# Nanobody substitutions against a Tessaracoccus response regulatory domain-containing protein

Target, a response regulatory domain-containing protein from Tessaracoccus (possibly one domain of it): MSPTVLVVEDDADVRSLIAFALGLDESWRVLTADSVAAALTVLESDGDVDIVLTDGQLGDGTSETVRAAAAPRPVVLLSAWADGPSANRVPETGYAVRIAKPFDPMTLSAALSSALAARSQHPDGE

Starting nanobody binder, numbered sequentially along the chain: EVQLVESGGGQVETGGSLRLSCQASGSVSSIRFIAWFRQRPGKEREFVATILGSSGSTTYGSSVKGRFTISRDNAKSTVYLQMNSLKPEDTAVYYCYAESRDGQSWGQGTQVTVSS

Modelled complex:
């Protein structure tokens, strides 16, 4: 049973590469969105999304709106600032993990699996 | 549509170098990324390297990182794979792959043989 990831990325080249890498050998069911609005539509209509991978900046907003709508699903932040003077641009509260650009697309599956596994160890008793 | 033609394969001794070329034609402006894959005897195809169409950003598979370099000549619509410090384990058919707005394209492959 393959988990489902929603990839939110406004750059078509990056989005295509991520979807290709995650779709290899059927390890993931991959859904894509090119905007905050598109991501919210998918999250509202598809109860099977297990994890979200999102760029921090999108054409119509930021990852913060996507993260809020995705809760309690884990959200992985794809950051544009890997090597700046403070390559310590800290992820906002509530992100499971931050992946710096440029990234190795073949490492994404392991990062997402780890984030998903950590989430499953956190039952909510309310 | 995008068409891809690989060249530059051949036989080389362990420790040697080869440079593969992948020339793209057709709807090249629609390309999202170009990648190299390889298929070793009896194995599944595996990722080698990729270069993004717009940004030119590159990434590599762990088995080739530090030894192989992917690059692009935009004027010639050609992507190169420079392979240094070759090992017998690098013996494979190397394939160029393009993902574009119009679909997927594979080259026919070029054989690389690294002799002991």
């Amino acid at each position: 049973m393959s988990p489902t990831v929603l990839v939110v990325e406004d750059d078509a080249d990056v989005r295509s590469l991520i979807a290709f890498a995650l779709g290899l050998d059927e390890s993931w069911r991959v859904l894509t969105a090119d905007s905050v609005a598109a991501a919210l539509t998918v999250l509202e209509s598809d109860g099977d999304v297990d994890i979200v991978l999102t760029d921090g900046q999108l054409g119509d907003g930021t990852s913060e709106t996507v993260r809020a709508a995705a809760a309690p699903r884990p959200v992985v932040l794809l950051s544009a600032w890997a090597d700046g003077p403070s390559a310590n641009r800290v992820p906002e509260t509530g992100y499971a993990v931050r992946i710096a650009k440029p990234f190795d697309p073949m490492t994404l599956s392991a990062a997402l699996s780890s984030a998903l596994a950590a989430r499953s160890q956190h039952p909510d008793g309310e | 549509e995008v068409q891809l033609v690989e060249s530059g394969g051949g036989q080389v001794e362990t420790g040697g170098s080869l440079r593969l070329s992948c020339q793209a034609s057709g709807s090249v402006s629609s390309i999202r990324f170009i990648a190299w894959f390889r298929q070793r005897p009896g194995k599944e195809r595996e990722f080698v390297a990729t270069i993004l169409g717009s940004s030119g950003s590159t990434t590599y598979g762990s088995s080739v990182k530090g030894r192989f370099t992917i690059s692009r000549d935009n004027a010639k619509s050609t992507v190169y794979l420079q392979m240094n410090s070759l090992k017998p384990e690098d013996t494979a058919v190397y394939y160029c792959y393009a993902e574009s707005r119009d679909g997927q394209s594979w080259g026919q492959g070029t054989q690389v043989t690294v002799s002991s």

All structures and binding effects described here are computed predictions, not measurements.

## T50V+G53S

Q: In the binder's CDR2, T50 packs against target L17 and G53 only grazes target D13. With T50V+G53S, would the predicted complex be more or less stable?

A: More stable than with the starting design. V50 still meets L17, and S53 forms a backbone hydrogen bond to D13. Replacing threonine's hydroxyl with a methyl plausibly suits the hydrophobic leucine, but neither substitution is tested alone, so the credit cannot be divided. This mutant becomes the reference, the best design so far.

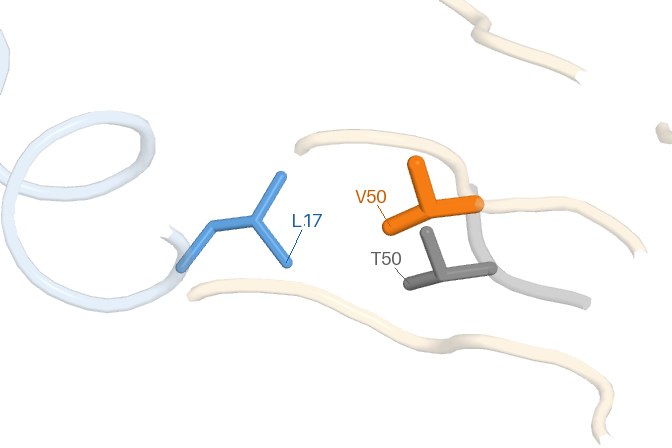
T50V beside target L17, with the old side chain gray, the new one orange and target residues blue. Throughout, dashed lines are the polar contacts of just the one model drawn; the text goes by what most predictions agree on, which may be fewer bonds.

## L52F

Q: Binder L52, in CDR2, rests against target D13 and L17. How does L52F affect the modelled bound state?

A: It is strongly destabilised, and no reliable binding arrangement emerges. Phenylalanine is also hydrophobic, so its larger, flatter shape may be the difficulty. The reference keeps L52.

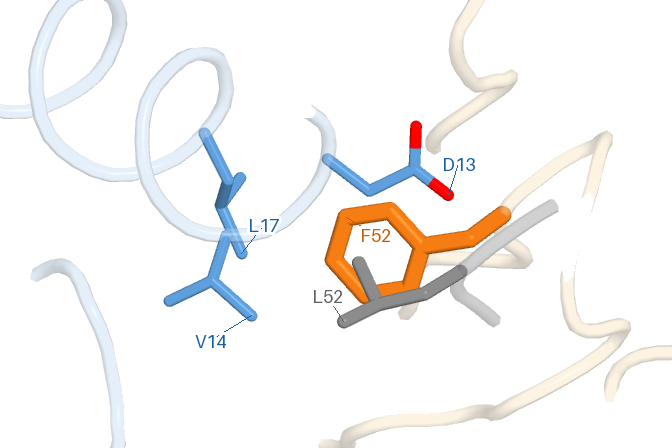
L52F with target D13, V14 and L17.

## T59D

Q: Binder T59, in CDR2, lies against D104 and P105 of the target. Could T59D boost predicted binding?

A: No, it likely reduces binding sharply, and the binder cannot be placed with confidence. A carboxylate beside target D104 would bring two negative charges together, a reasonable explanation for the loss. T59 stays.

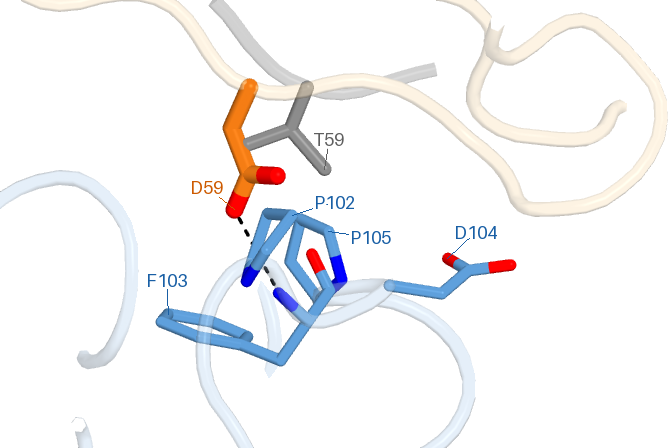
T59D with target P102, F103, D104 and P105.

## L52E

Q: If L52E replaced the binder leucine that touches target D13 and L17, would the complex be expected to gain or lose stability?

A: It would lose a great deal, and the prediction settles on no dependable complex. Glutamate probably both disrupts the leucine's nonpolar fit and repels D13. The reference is unchanged.

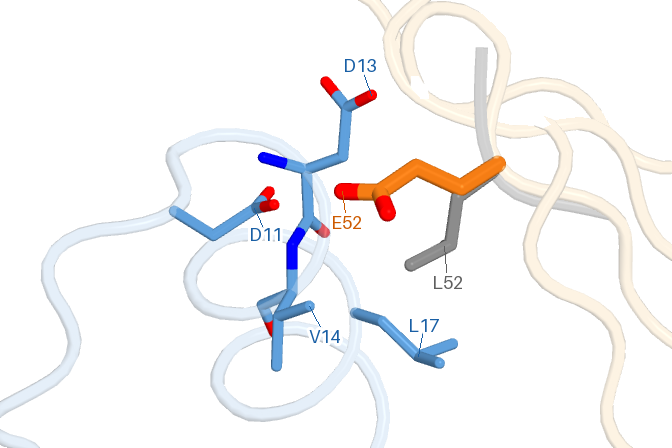
L52E laid onto the earlier design's pose, with target D11, D13, V14 and L17.

## Y97V

Q: Binder Y97, in CDR3, packs against F20 on a target helix. What is the predicted impact of Y97V on the bound state?

A: It is stabilised. V97 keeps the contact with F20, binder Q104 and W106 now reach that ring too, and binder F37 gains target L24. Binder R32 loses a hydrogen bond to target S16. The smaller side chain seems to let its neighbours close around F20, more than repaying that loss. Y97V joins the reference.

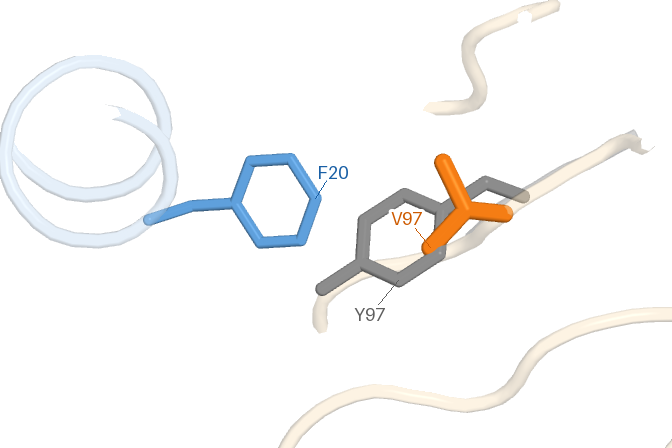
Y97V beside target F20.

## L52G

Q: In the current reference, binder L52 contacts target D13. Could L52G improve binding in the model?

A: No, predicted binding falls steeply, with no trustworthy placement on the target. Glycine removes the side chain and loosens the backbone. Since a ring and an acid also fare badly here, leucine's particular size and nonpolar shape appear to matter. L52 is retained.

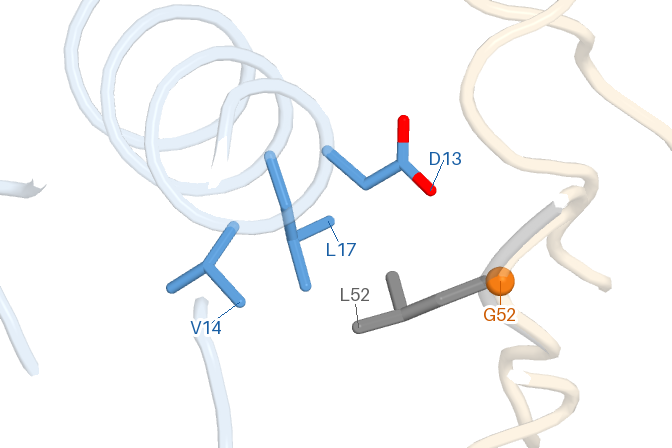
L52G laid onto the earlier design's pose, with target D13, V14 and L17.

## F33Y+S53K

Q: Binder F33, in CDR1, covers target S16, L17 and F20, while binder S53 makes a backbone hydrogen bond to target D13. Would F33Y+S53K make the computed complex more or less stable?

A: Much less stable, leaving the binding geometry uncertain. Tyrosine's hydroxyl might be hard to bury against L17 and F20, or lysine might disturb CDR2 despite the acidic D13 nearby. The pair does not reveal which is responsible, and neither is kept.

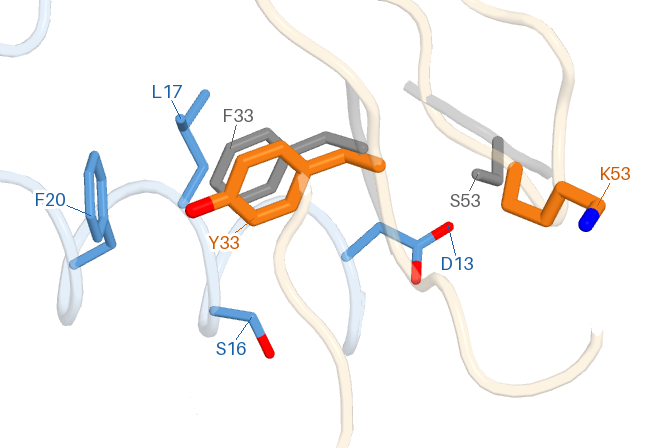
F33Y+S53K with target D13, S16, L17 and F20.

## G56D

Q: Binder G56, in CDR2, has no lasting contact with the target. What does G56D do to the predicted bound state?

A: It leaves it essentially unaltered. D56 makes no consistent contact either, so its charge is presumably too far from the target to matter. The reference keeps glycine.

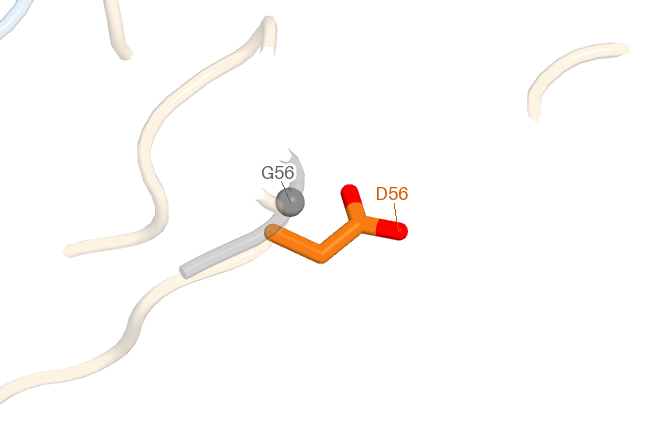
G56D, with no target residue close enough to be drawn.

## R32Y

Q: Binder R32, in CDR1, lies along target A12, D13 and S16. Could R32Y strengthen predicted binding?

A: Yes, it likely does. Y32 touches the same residues, so the contacts alone do not explain the gain. A rigid ring may cover this stretch of helix better than a flexible arginine, even without a positive charge to complement D13. R32Y is carried into the reference.

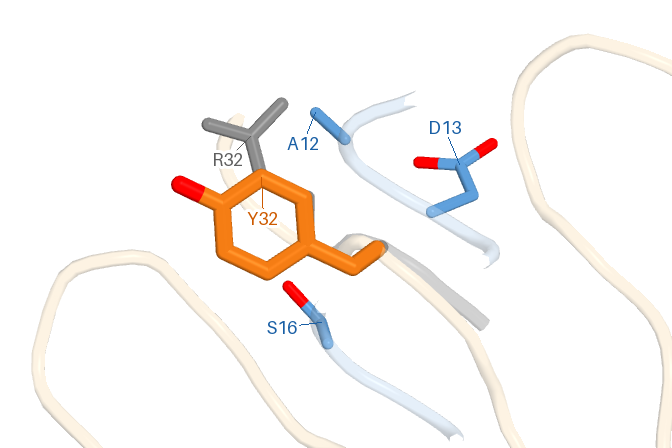
R32Y with target A12, D13 and S16.

## Y32K

Q: Binder Y32 now spans target A12, D13 and S16. With Y32K, would the modelled complex be more or less stable?

A: Far less stable. K32 reaches D13 and S16 but misses A12, and binder F37 loses target L24. Lysine is slimmer than either tyrosine or arginine, which suggests that broad coverage counts for more here than opposite charge. Y32 remains.

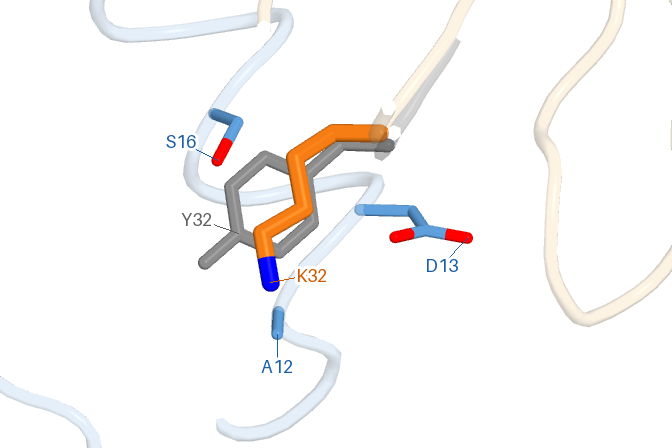
Y32K with target A12, D13 and S16.

## S53W

Q: Binder S53 holds target D13 through a backbone hydrogen bond. How would S53W change the computed bound state?

A: Hardly at all. W53 preserves the bond and adds no new contact. An interaction made through the backbone can evidently survive a much bulkier side chain. With no clear gain, the reference keeps S53.

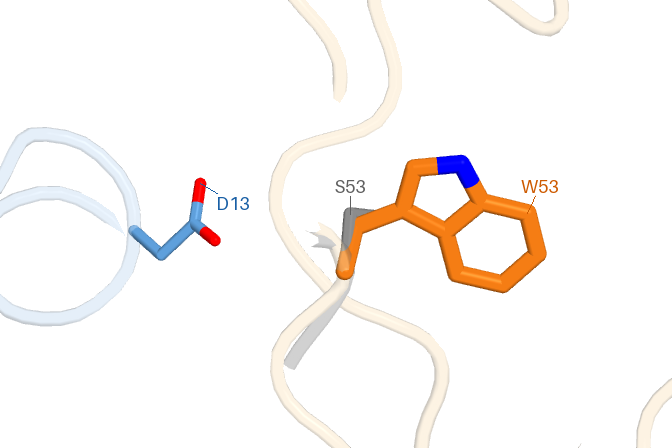
S53W beside target D13.

## V28I

Q: Binder V28, in CDR1, does not consistently touch the target. Could V28I raise the predicted affinity?

A: No, it likely stays level. I28 also stays clear of the target, so the extra carbon apparently has nothing there to pack against. V28 is kept.

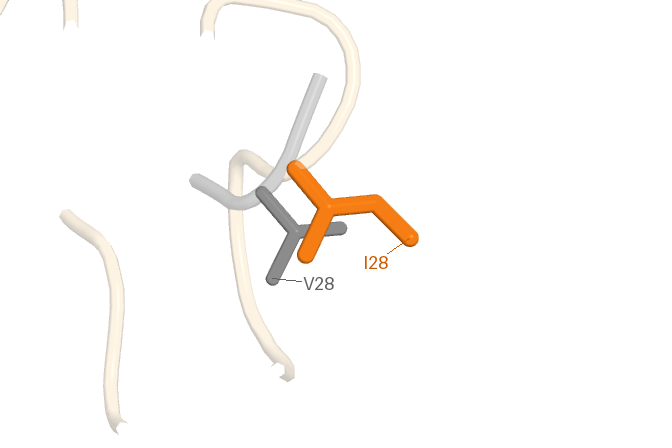
V28I, with no target residue near enough to be shown.

## Y32R+L52F

Q: Binder Y32 contacts target A12, D13 and S16, and binder L52 contacts D13. Would Y32R+L52F give a more or less stable complex in the prediction?

A: A much less stable one. F52 touches D13 and L17, but R32 has no persistent contact, and binder S53 and S54 lose their hydrogen bonds to D13. New links form, a hydrogen bond from binder S55 to D13 and a salt bridge from binder R45 to target D25, without making up the loss.

The binder appears to have shifted. Arginine reaches the helix in earlier designs with L52, and L52F is damaging alone, so the larger ring is a plausible cause, though giving up Y32 probably costs something too. Neither substitution is adopted.

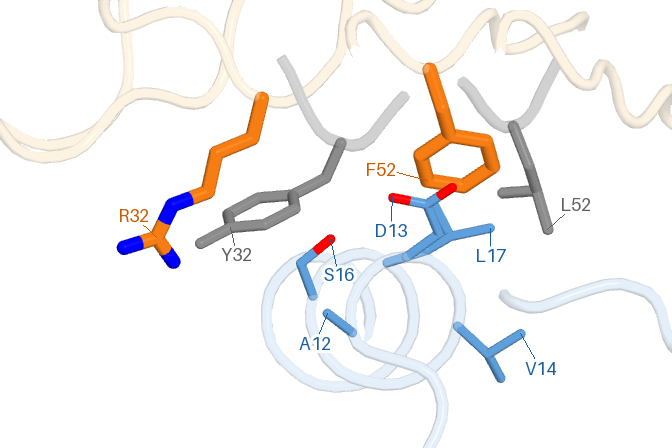
Y32R+L52F with target A12, D13, V14, S16 and L17.

## Y32E+F33R

Q: Together, binder Y32 and F33 cover target A12, D13, S16, L17 and F20. What is the expected effect of Y32E+F33R on the bound state?

A: It is severely destabilised, with no convincing docking. Glutamate would sit near the acidic D13, and arginine would bring a charge to the hydrophobic L17 and F20. Either could be harmful, and their effects cannot be separated. The reference keeps both rings.

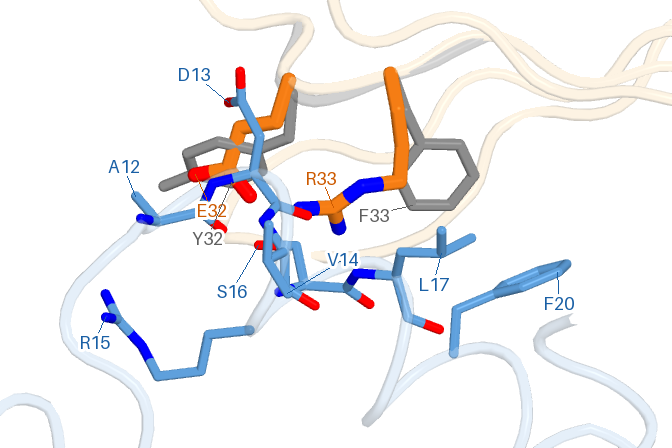
Y32E+F33R laid onto the earlier design's pose, with target A12, D13, V14, R15, S16, L17 and F20.

## V97W

Q: Binder V97 sits against target F20. Could V97W enhance predicted binding?

A: No, it likely weakens binding greatly, and the model cannot position the binder reliably. Valine does best here, tyrosine less well and tryptophan worst. That order suggests limited room, where a large ring crowds F20 instead of stacking usefully with it. V97 stays.

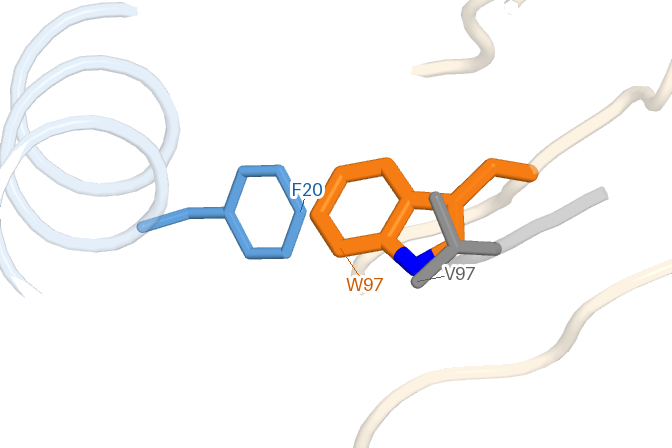
V97W beside target F20.

## F33L

Q: Binder F33 packs against target S16, L17 and F20. If F33L went in, would the predicted complex be more or less stable?

A: Far less stable, with no well-defined binding mode. Leucine is nonpolar too, so hydrophobicity alone seems insufficient. The site probably needs phenylalanine's broad, flat ring, which the reference retains.

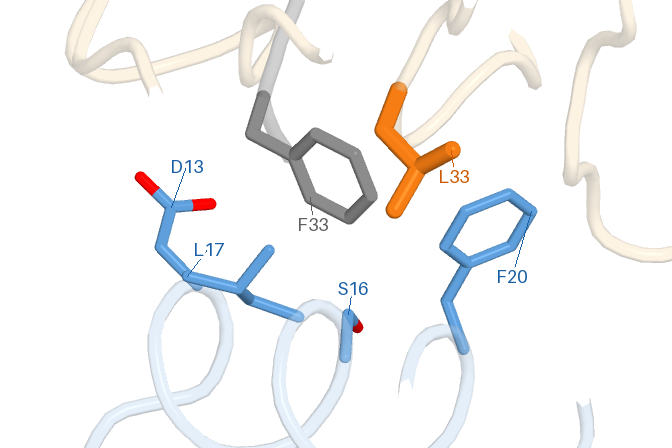
F33L with target D13, S16, L17 and F20.

## Y32D

Q: Binder Y32 rests on target A12, D13 and S16. How does Y32D affect the modelled bound state?

A: It is destabilised. D32 touches D13 and S16 and hydrogen-bonds to S16, but it loses A12 and puts a negative charge close to D13. Reduced coverage and repulsion probably outweigh the new bond. Lysine costs even more here, so charge cannot be the whole explanation. The reference keeps Y32.

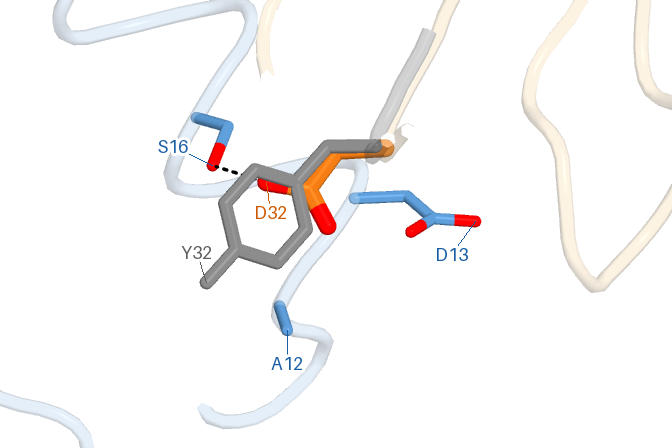
Y32D with target A12, D13 and S16.

## The resulting design

The best design carries R32Y+T50V+G53S+Y97V. It is predicted to bind far better than the starting nanobody, and its interface is modelled with confidence.

Its sequence: EVQLVESGGGQVETGGSLRLSCQASGSVSSIYFIAWFRQRPGKEREFVAVILSSSGSTTYGSSVKGRFTISRDNAKSTVYLQMNSLKPEDTAVYYCVAESRDGQSWGQGTQVTVSS

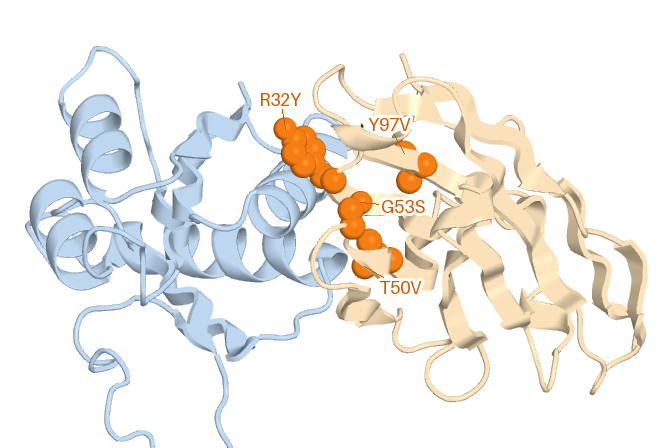
The whole final complex, with the target pale blue, the binder pale orange and the side chains that differ from the start as orange spheres.

## What this target wants from a binder

The predictions favor close, mostly nonpolar coverage of the target's helical face from A12 to L24. They prefer tyrosine at binder position 32, over A12, D13 and S16, and phenylalanine at 33, over S16, L17 and F20. Binder V50 meets L17, and leucine is the best of the residues tried at 52, beside D13. At binder position 97, compact valine is favored, apparently leaving room for binder Q104 and W106 to join it around F20.

The polar anchor is target D13, held by backbone hydrogen bonds from binder S53 and S54 and a further bond from S54. Binder framework residues F37 and F47 complete the modelled interface, F37 against target F20, L24 and M106, and F47 against target D104, P105 and M106, although neither is varied.

The predictions disfavor acidic side chains near target D13 or D104, lysine at binder position 32, leucine at 33, glycine or phenylalanine at 52, and large rings at 97. The substitutions tried at binder positions 28 and 56, and tryptophan at 53, make little predicted difference.